# Substitutions in an antibody Fv against a cyanobacterial Rieske domain protein

The starting design is an antibody Fv modelled against the strands and loops near both ends of the sequence of a Rieske domain-containing protein from Cyanophyceae.

Target sequence: MAKGQLLNKKSPLGPVLLIKEPGSNTITAVNPTCTHEGCTVKWKADEKILACPCHPGTFTSTGVVTNKPPKANLKTYQTKIEGNVILIKA

Starting design: VH: EVQLVESGGGLVQPGGSLRLSCAASGFTVSDYVIHWVRQAPGKGLEWVASIYLGLDLTSYADSVKGRFTISADTSKNTAYLQMNSLRAEDTAVYYCAREDYDDDDDDDDDEDIYWGQGTLVTVSS VL: DIQMTQSPSSLSASVGDRVTITCRASQSFKNLYVAWYQQKPGKAPKLLIYSNSKLQSGVPSRFSGSRSGTDFTLTISSLQPEDFATYYCQQLGMILLWTFGQGTKVELK

This is the structural model for those sequences.
């Protein structure tokens, strides 16, 4: 099973987590900094959620809050394939 | 121990083809980004192509797109660079390299980019 | 894309000299990450500095890196005989895209 994610901590935009859901051709990009206390969320492909490792907060693959304590959605980025490279836009 | 070993270089005529291999050990090739970088004799380093199987992504430098194809075979833990329509300016040592994106907190971590030894491709009549 | 313009293309120096090499990024971002490599003939590049200023394990402390705006600098505080080599900067942080400077050859005067 493909991991379906890539964490780029070296992005000019700050941390970017790329996610590809199983069976999807779409890559989504989020800022993985949990909106509660700033832990880096992790993609759980089985459950199709982004889970905070520090608290029981969860988000959808597009960053929408699904469980407290976070109250705000994750920042998302646009993804674009230009030529033969992938671009991330704030 | 992380190692990358390139092979498949040699002499080929213009318009010809070669396939380079990057055999990986000490890590699973699908878990990392693999890059090909070349260096023409007496010249600098030039990035060529990248692959990340975790998202099914590939990318190419403009100088090689349409002629080169990067791929990987997880059963052999090997990345490949298929080079077609070769030109004299493709003459270079070709390196593969692994880039590490897989980390949690990196305050004390070294940044490990592992390079192979290179394989020479000569495109000459 | 971010281009890296490296200068000088070559320099001559004596053992004990302070050597400075500069790379300039074509765009100004707050989060730019630059690595520096040493390369000797017939060998793969060896990583010296990552994340602009962090020293890779096993690299002598006479090597240091710094950033000022779009300028990134590799400094060798006191050149040693084994430091005669070619040096490259590399911009990291673009997804599946690496960009190198043109290189700086450091030669014995």
């Amino acid at each position: 099973m493909a991991k379906g994610q890539l964490l780029n901590k070296k992005s000019p935009l700050g941390p970017v987590l790329l996610i590809k859901e199983p069976g999807s051709n779409t890559i989504t990009a989020v800022n993985p900094t949990c909106t509660h206390e700033g832990c880096t969320v992790k993609w759980k492909a089985d459950e199709k959620i982004l889970a905070c490792p520090c608290h029981p907060g969860t988000f959808t693959s597009t960053g929408v809050v699904t469980n407290k304590p976070p109250k705000a959605n994750l920042k998302t980025y646009q993804t674009k394939i230009e030529g033969n490279v992938i671009l991330i836009k704030a | 121990e992380v190692q990358l070993v390139e092979s498949g270089g040699g002499l080929v005529q213009p318009g010809g083809s070669l396939r380079l291999s990057c055999a990986a050990s000490g890590f699973t090739v699908s878990d990392y980004v693999i890059h090909w970088v070349r260096q023409a004799p007496g010249k600098g380093l030039e990035w060529v192509a990248s692959i990340y199987l975790g998202l099914d992504l590939t990318s190419y430098a403009d100088s090689v797109k349409g002629r080169f194809t990067i791929s990987a075979d997880t059963s052999k833990n090997t990345a490949y660079l298929q080079m077609n329509s070769l030109r004299a300016e493709d003459t270079a040592v070709y390196y593969c390299a692994r880039e590490d994106y897989d980390d949690d907190d990196d305050d004390d971590d070294d940044e490990d980019i592992y390079w192979g030894q290179g394989t020479l491709v000569t495109v000459s009549s | 894309d971010i281009q890296m313009t490296q200068s000088p293309s070559s320099l001559s120096a004596s053992v004990g000299d302070r050597v400075t090499i500069t790379c300039r990024a074509s765009q100004s971002f707050k989060n730019l990450y630059v690595a520096w490599y040493q390369q000797k003939p017939g060998k793969a590049p060896k990583l010296l500095i990552y994340s602009n200023s962090k020293l890779q394990s096993g690299v002598p402390s006479r090597f240091s890196g710094s950033r000022s705006g779009t300028d990134f600098t590799l400094t060798i505080s006191s050149l040693q005989p084994e430091d005669f080599a070619t040096y490259y900067c590399q911009q990291l942080g673009m997804i599946l895209l690496w960009t190198f400077g043109q290189g700086t050859k450091v030669e014995l005067k």

Numbering runs sequentially along each chain and follows no antibody scheme. CDR-H2 lies along target G4 to L6 and reaches the hydrophobic L18, I27 and I86. The acidic CDR-H3 pairs with target K3 and K10, while the light chain covers target N8 and P12 and also reaches L18. All structures and binding outcomes here come from computation, and none has been measured.

Each design is built on and compared with the reference, meaning the best design so far, which is initially the starting one.

## Heavy-chain Y101W

Heavy-chain Y101 in CDR-H3 rests against target L6 and N8. With tryptophan here, the design is predicted to bind far worse, and the substitution is dropped. The complex cannot be modelled reliably, so there are no new contacts to read. The larger ring may not fit the space that tyrosine occupies.

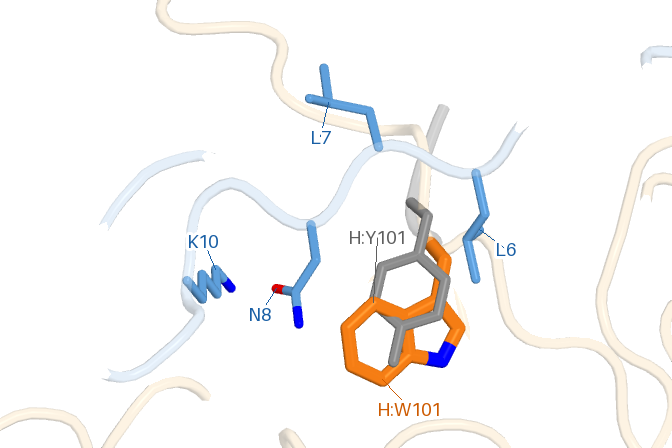
Heavy-chain Y101W beside target L6, L7, N8 and K10, with the old side chain gray, the new one orange and the target residues blue. In every panel, a dashed line is a polar contact in that particular model; the discussion ignores those that don't recur across predictions.

## Heavy-chain L55N

In CDR-H2, heavy-chain L55 touches target G4, Q5, L6, L18 and K20. Asparagine is strongly disfavored by the calculation, so leucine stays. No trustworthy pose emerges, but a polar amide is probably a poor match for a site lined partly by leucines.

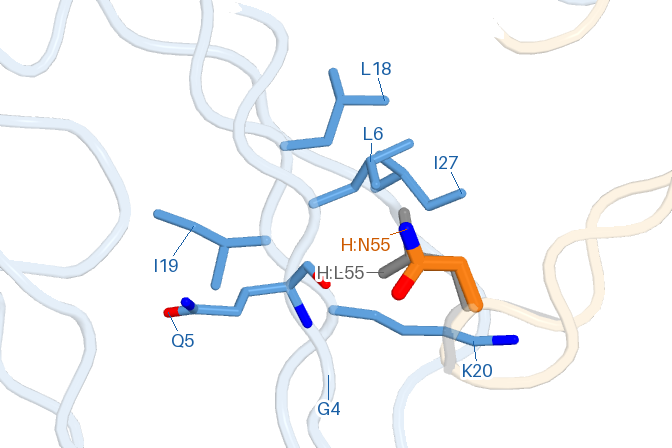
Heavy-chain L55N laid onto the reference pose, with target G4, Q5, L6, L18, I19, K20 and I27.

## Heavy-chain D103N

Heavy-chain D103 in CDR-H3 only grazes target L7 and K9. Changing it to asparagine is predicted to be neutral, and the reference stands. N103 still brushes target K9, while the heavy-chain D102 salt bridge to target K3 and the heavy-chain D104 backbone hydrogen bond to target K9 disappear. Neither those bonds nor the charge at this position seems to contribute much.

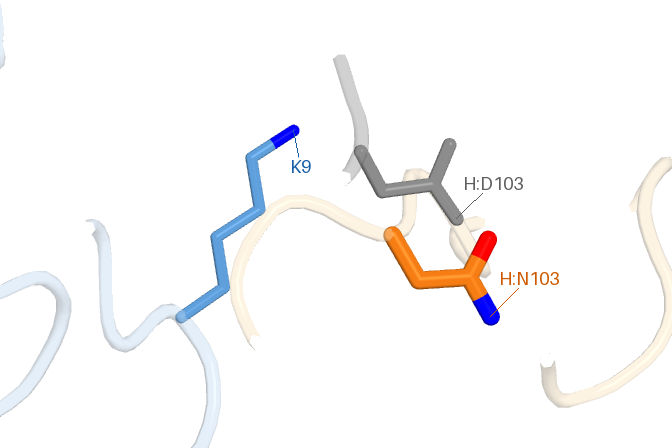
Heavy-chain D103N next to target K9.

## Heavy-chain T58A

Heavy-chain T58 in CDR-H2 has marginal contact with target N84. Alanine is predicted to be tolerated without a gain, so it is not adopted. It keeps the same faint contact, suggesting that the threonine hydroxyl does little at the interface.

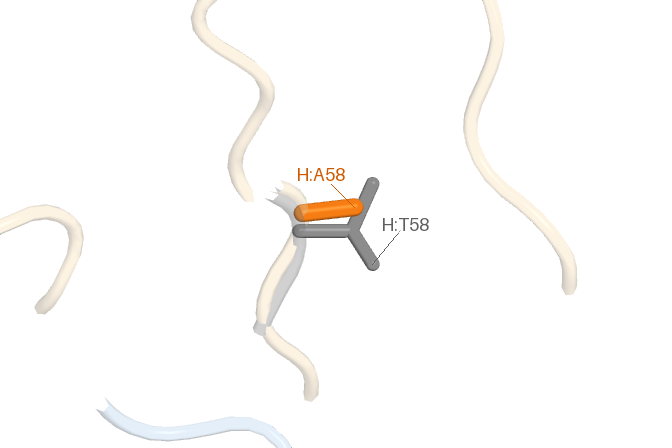
Heavy-chain T58A, with no target residue near enough to draw.

## Light-chain N31R + G93D

Light-chain N31 in CDR-L1 sits against target P12, and the backbone of light-chain G93 in CDR-L3 hydrogen-bonds to target N8. The design with arginine and aspartate at these positions is a poorer predicted binder and is set aside. Its placement on the target is uncertain. Both substitutions add bulk and charge, and either could be responsible.

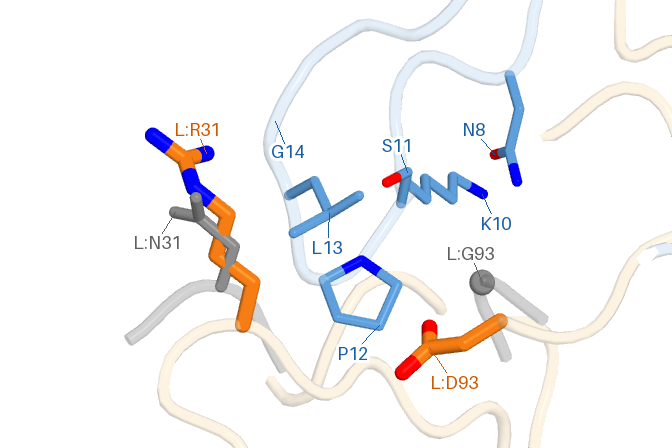
Light-chain N31R + G93D with target N8, K10, S11, P12, L13 and G14.

## Heavy-chain G54T + light-chain N31D

Heavy-chain G54 in CDR-H2 forms a backbone-to-backbone hydrogen bond with target G4, while light-chain N31 contacts target P12. Introducing threonine and aspartate together is predicted to be very damaging, and neither is kept. There is no dependable pose to inspect. A β-branched threonine might strain the loop, or a charge might be unwelcome beside the proline, but the effects cannot be separated.

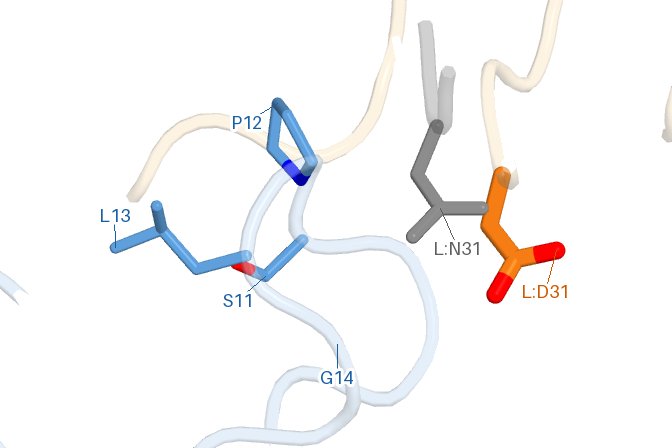
Light-chain N31D with target S11, P12, L13 and G14.

## Light-chain M94Q

Light-chain M94 in CDR-L3 also leans on target P12. The glutamine design is predicted to bind better and becomes the reference.

Q94 gives up the proline contact and only skims target N8. Elsewhere, heavy-chain framework residue Y60 gains a backbone-to-backbone hydrogen bond with target N84. The local contacts do not explain the gain, though the Fv may settle a little differently without the methionine.

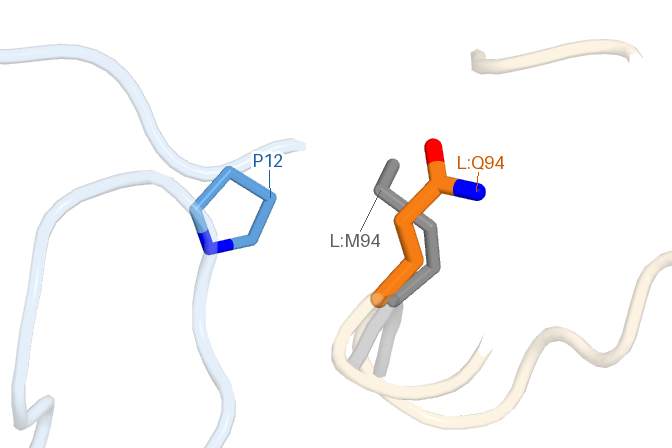
Light-chain M94Q near target P12.

## Heavy-chain G54Q

Glutamine now replaces heavy-chain G54, the backbone partner of target G4. The substitution is predicted to be neutral, and the reference is unchanged.

Q54 also hydrogen-bonds to the target G4 backbone. Heavy-chain L55 picks up target I19 and I27 but loses its contact with L6 and its backbone bond to K20. Heavy-chain D62 gains a hydrogen bond to target N84, while heavy-chain D31 loses its salt bridge to target K3. These changes may roughly cancel, and glycine does not appear essential here.

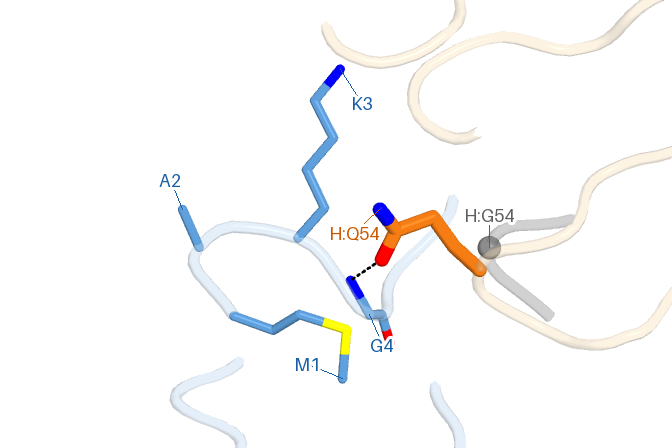
Heavy-chain G54Q with target M1, A2, K3 and G4.

## Heavy-chain L55I

In the reference, heavy-chain L55 contacts target G4, Q5, L6, L18 and K20, and its backbone hydrogen-bonds to that lysine. Its isomer isoleucine is disfavored by the calculation and is not retained.

I55 touches the same residues but lacks the hydrogen bond. Heavy-chain D31 also loses contact with target K3, as does heavy-chain L57 with target I27. Branching closer to the backbone may shift the loop. Together with L55N, this suggests that the site needs leucine's shape as well as its hydrophobicity.

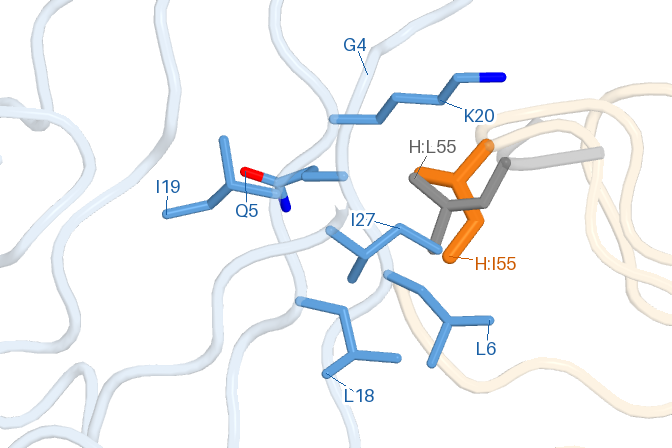
Heavy-chain L55I among target G4, Q5, L6, L18, I19, K20 and I27.

## Heavy-chain Y52N + light-chain Q56A

Heavy-chain Y52 in CDR-H2 hydrogen-bonds to the backbone of target Q5 and lies against L6. Light-chain Q56 in CDR-L2 has no consistent target contact. With asparagine and alanine in their places, the design is predicted to bind much worse and is discarded.

N52 loses the hydrogen bond and scarcely reaches target L6, while A56 stays out of contact. Heavy-chain D62 gains a bond to target N84, but heavy-chain D31, G54 and L55 lose interactions with target K3, G4 and K20, respectively. Its location makes Y52N the likelier cause, although this pair alone cannot establish that.

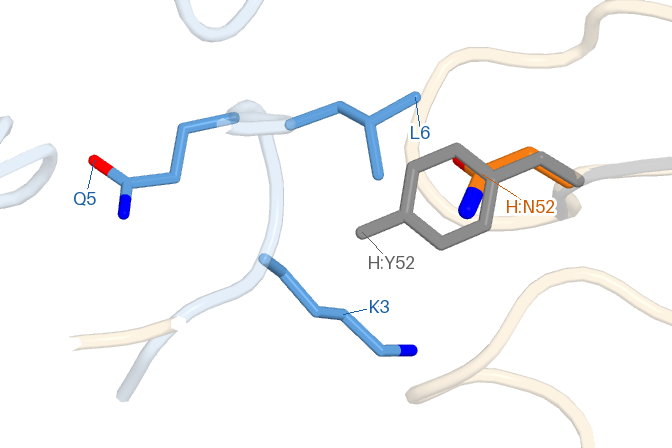
Heavy-chain Y52N with target K3, Q5 and L6.

## Light-chain I95F

Light-chain I95 in CDR-L3 meets target L6, N8 and L18 in the reference. Phenylalanine is predicted to be beneficial and is carried forward alongside light-chain M94Q.

The ring keeps those contacts and extends to target V16 and I88, although heavy-chain D31 no longer rests on target K3. A larger nonpolar side chain probably covers this hydrophobic strand surface more completely.

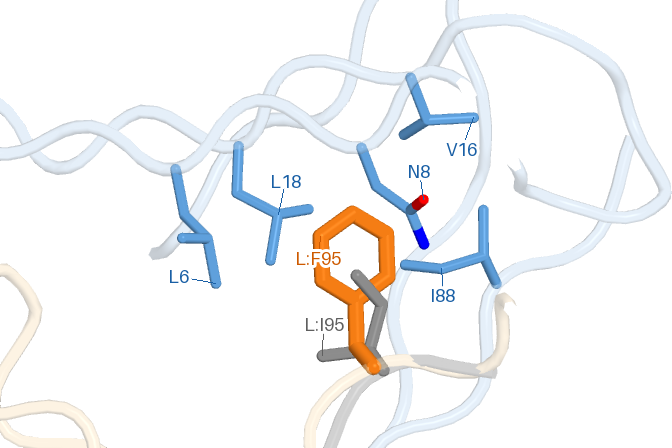
Light-chain I95F with target L6, N8, V16, L18 and I88.

## Heavy-chain D103I

Here isoleucine replaces heavy-chain D103, which makes only glancing contact with target L7 and K9. The result is a far poorer predicted binder, so aspartate remains.

The model finds no convincing pose, and the sparse original contacts do not account for such a loss. Since asparagine is tolerated, charge removal is an unlikely explanation. The loop may need a small polar residue here to hold its shape.

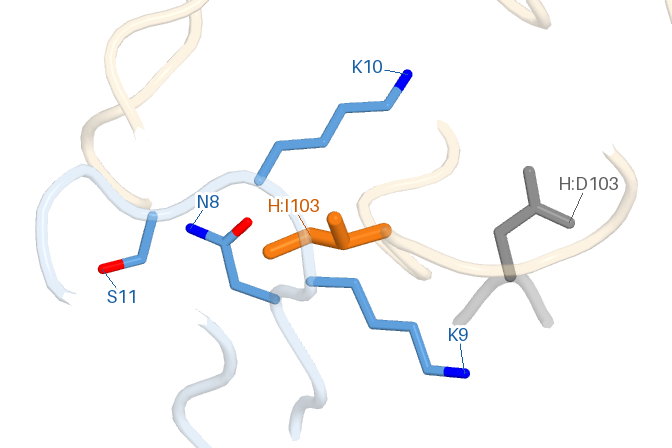
Heavy-chain D103I superimposed on the reference pose, with target N8, K9, K10 and S11.

## Heavy-chain Y52N

This design changes only heavy-chain Y52, which still bonds to the target Q5 backbone and touches L6. Asparagine is predicted to be highly deleterious, and tyrosine is kept.

N52 contacts target L6 but makes no bond to Q5. The backbone bond between heavy-chain G54 and target G4 is lost again, along with the contact between light-chain L96 and target I86. Y52N is thus enough for a large predicted loss without light-chain Q56A. Tyrosine's reach probably helps align CDR-H2 with the target backbone.

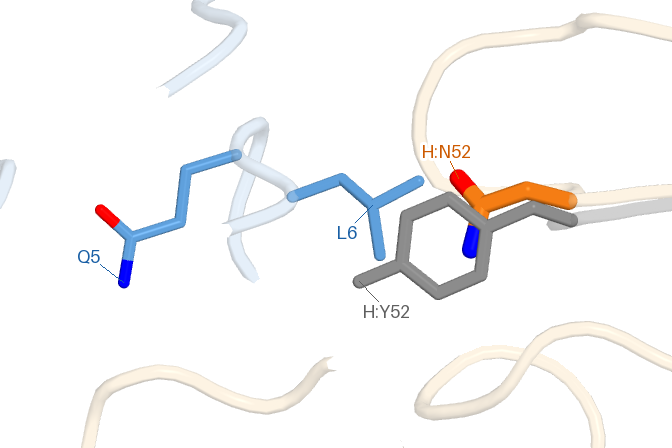
Heavy-chain Y52N beside target Q5 and L6.

## Heavy-chain G54Q + light-chain F29V

Heavy-chain G54 pairs with the target G4 backbone, and light-chain F29 in CDR-L1 rests on target P12. The combination of glutamine and valine is favored by the calculation, and both enter the reference.

Q54 bonds to the target G4 backbone, and V29 maintains the proline contact. Heavy-chain Y52 gains packing against target Q5, while heavy-chain S59 parts from target V85. A compact side chain seems sufficient beside the proline. The neutral result for G54Q alone points toward F29V or a joint effect, but that result comes from a different reference, and F29V is not isolated here.

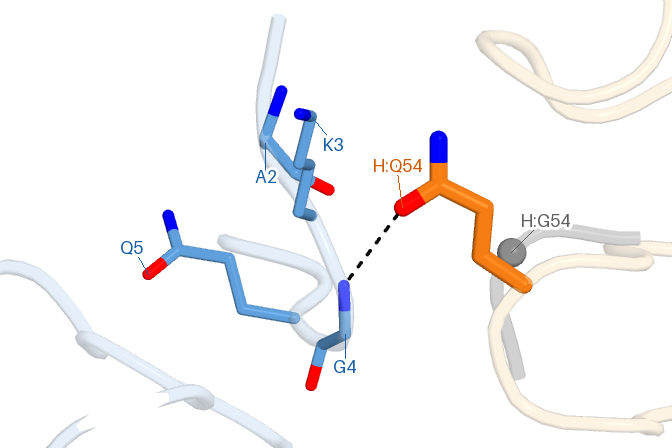
Heavy-chain G54Q with target A2, K3, G4 and Q5.

## Heavy-chain L57M + light-chain N31P

Heavy-chain L57 in CDR-H2 nestles against target I27 and I86, and light-chain N31 against target P12. With methionine and proline substituted, the Fv is predicted to bind far worse, leaving the reference in place.

M57 keeps its neighbors and adds target L18, whereas P31 only brushes target S11 and P12. Heavy-chain D102 gains contact with target K9 and light-chain S51 bonds to target K10, but light-chain L96 loses target I86. The added contacts evidently do not ensure a better prediction. Proline may distort CDR-L1, though a cost from the flexible methionine cannot be excluded.

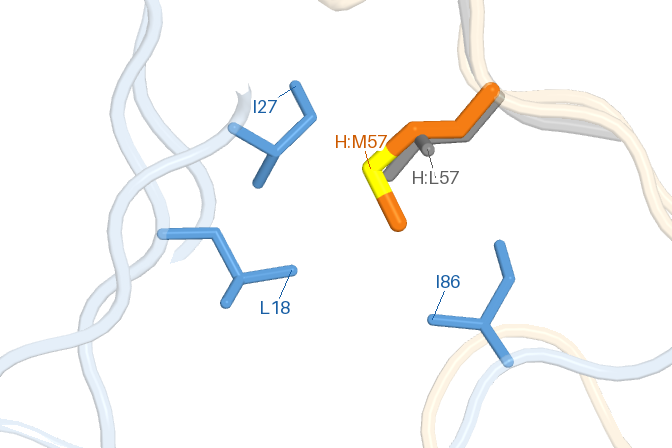
Heavy-chain L57M with target L18, I27 and I86.

## Light-chain G93N + F95V

Light-chain G93 bonds through its backbone to target N8, and light-chain F95 now spans target L6, N8, V16, L18, I86 and I88. Replacing them with asparagine and valine is heavily disfavored by the calculation, and neither substitution is adopted.

N93 instead bonds to the target K10 backbone and touches P12, while V95 reaches only target N8 and L18. Heavy-chain V33 loses target L6, light-chain L96 loses target I86, and the backbone pairing of heavy-chain Y60 with target N84 breaks. Reduced hydrophobic coverage would fit the earlier gain from I95F, but G93N may contribute too.

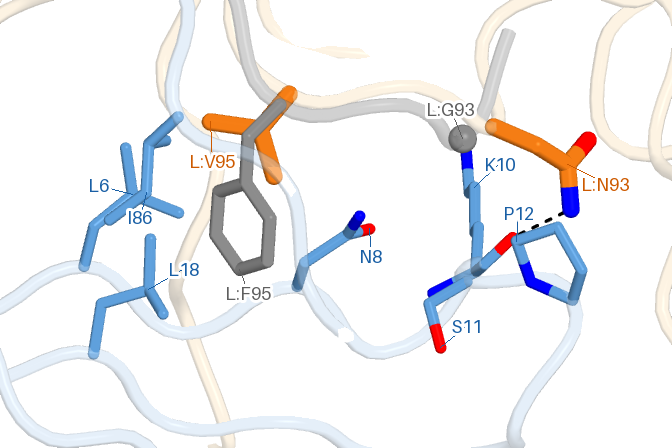
Light-chain G93N + F95V with target L6, N8, K10, S11, P12, L18 and I86.

## Heavy-chain D31S + D102S

In this reference, heavy-chain D31 in CDR-H1 and D102 in CDR-H3 lie just within reach of target M1 and L7, respectively. Serine at both positions is predicted to be deleterious, so the aspartates stay.

S31 has no persistent contact and S102 settles against target L7, while heavy-chain E111 loses its salt bridge with target K10. Removing negative charge may weaken attraction to this lysine-rich surface or rearrange CDR-H3. The share of each substitution is unknown.

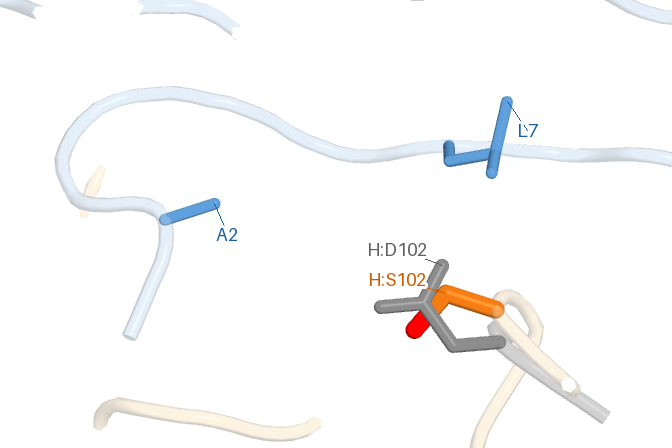
Heavy-chain D102S with target A2 and L7.

## The resulting design

The best design overall carries heavy-chain G54Q and light-chain F29V + M94Q + I95F. It is predicted to bind far better than the starting design, and its interface is modelled with confidence.

Final design: VH: EVQLVESGGGLVQPGGSLRLSCAASGFTVSDYVIHWVRQAPGKGLEWVASIYLQLDLTSYADSVKGRFTISADTSKNTAYLQMNSLRAEDTAVYYCAREDYDDDDDDDDDEDIYWGQGTLVTVSS VL: DIQMTQSPSSLSASVGDRVTITCRASQSVKNLYVAWYQQKPGKAPKLLIYSNSKLQSGVPSRFSGSRSGTDFTLTISSLQPEDFATYYCQQLGQFLLWTFGQGTKVELK

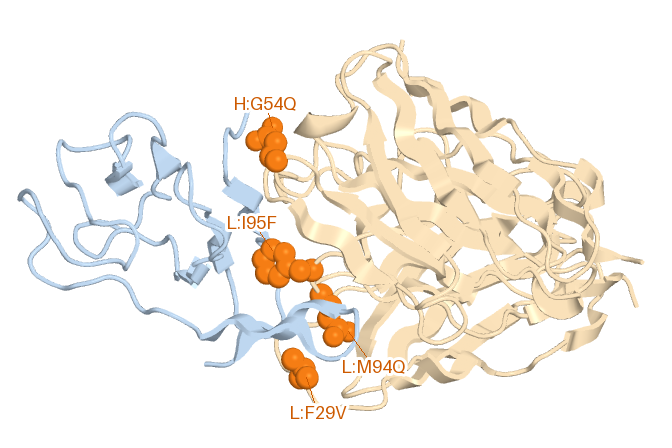
The whole final complex, with the target pale blue, the binder pale orange and the side chains that differ from the start as orange spheres.

## What this target wants from a binder

The predictions favor well-fitted nonpolar side chains over target L6, V16, L18, I27, I86 and I88. That means phenylalanine at light-chain 95 and leucine at heavy-chain 55, supported by light-chain L96 and heavy-chain V33 and L57. They also favor tyrosine at heavy-chain 52, where it reaches the target Q5 backbone, and at heavy-chain 101, beside target L6 to N8.

Around this core, the favored model has hydrogen bonds from heavy-chain Q54 and Y60 to target G4 and N84, and from light-chain G93 to target N8. The acidic heavy-chain D56 and E111 pair with target K20 and K10. Light-chain V29 and N31 cover target P12, and glutamine is preferred to methionine at light-chain 94.

The calculations argue against shortening heavy-chain Y52, enlarging Y101, changing the shape or polarity of L55, or putting a branched hydrophobic residue in place of D103. Replacing light-chain N31 or G93, or removing the acids at heavy-chain 31 and 102, also looks unfavorable, although that evidence comes only from paired substitutions.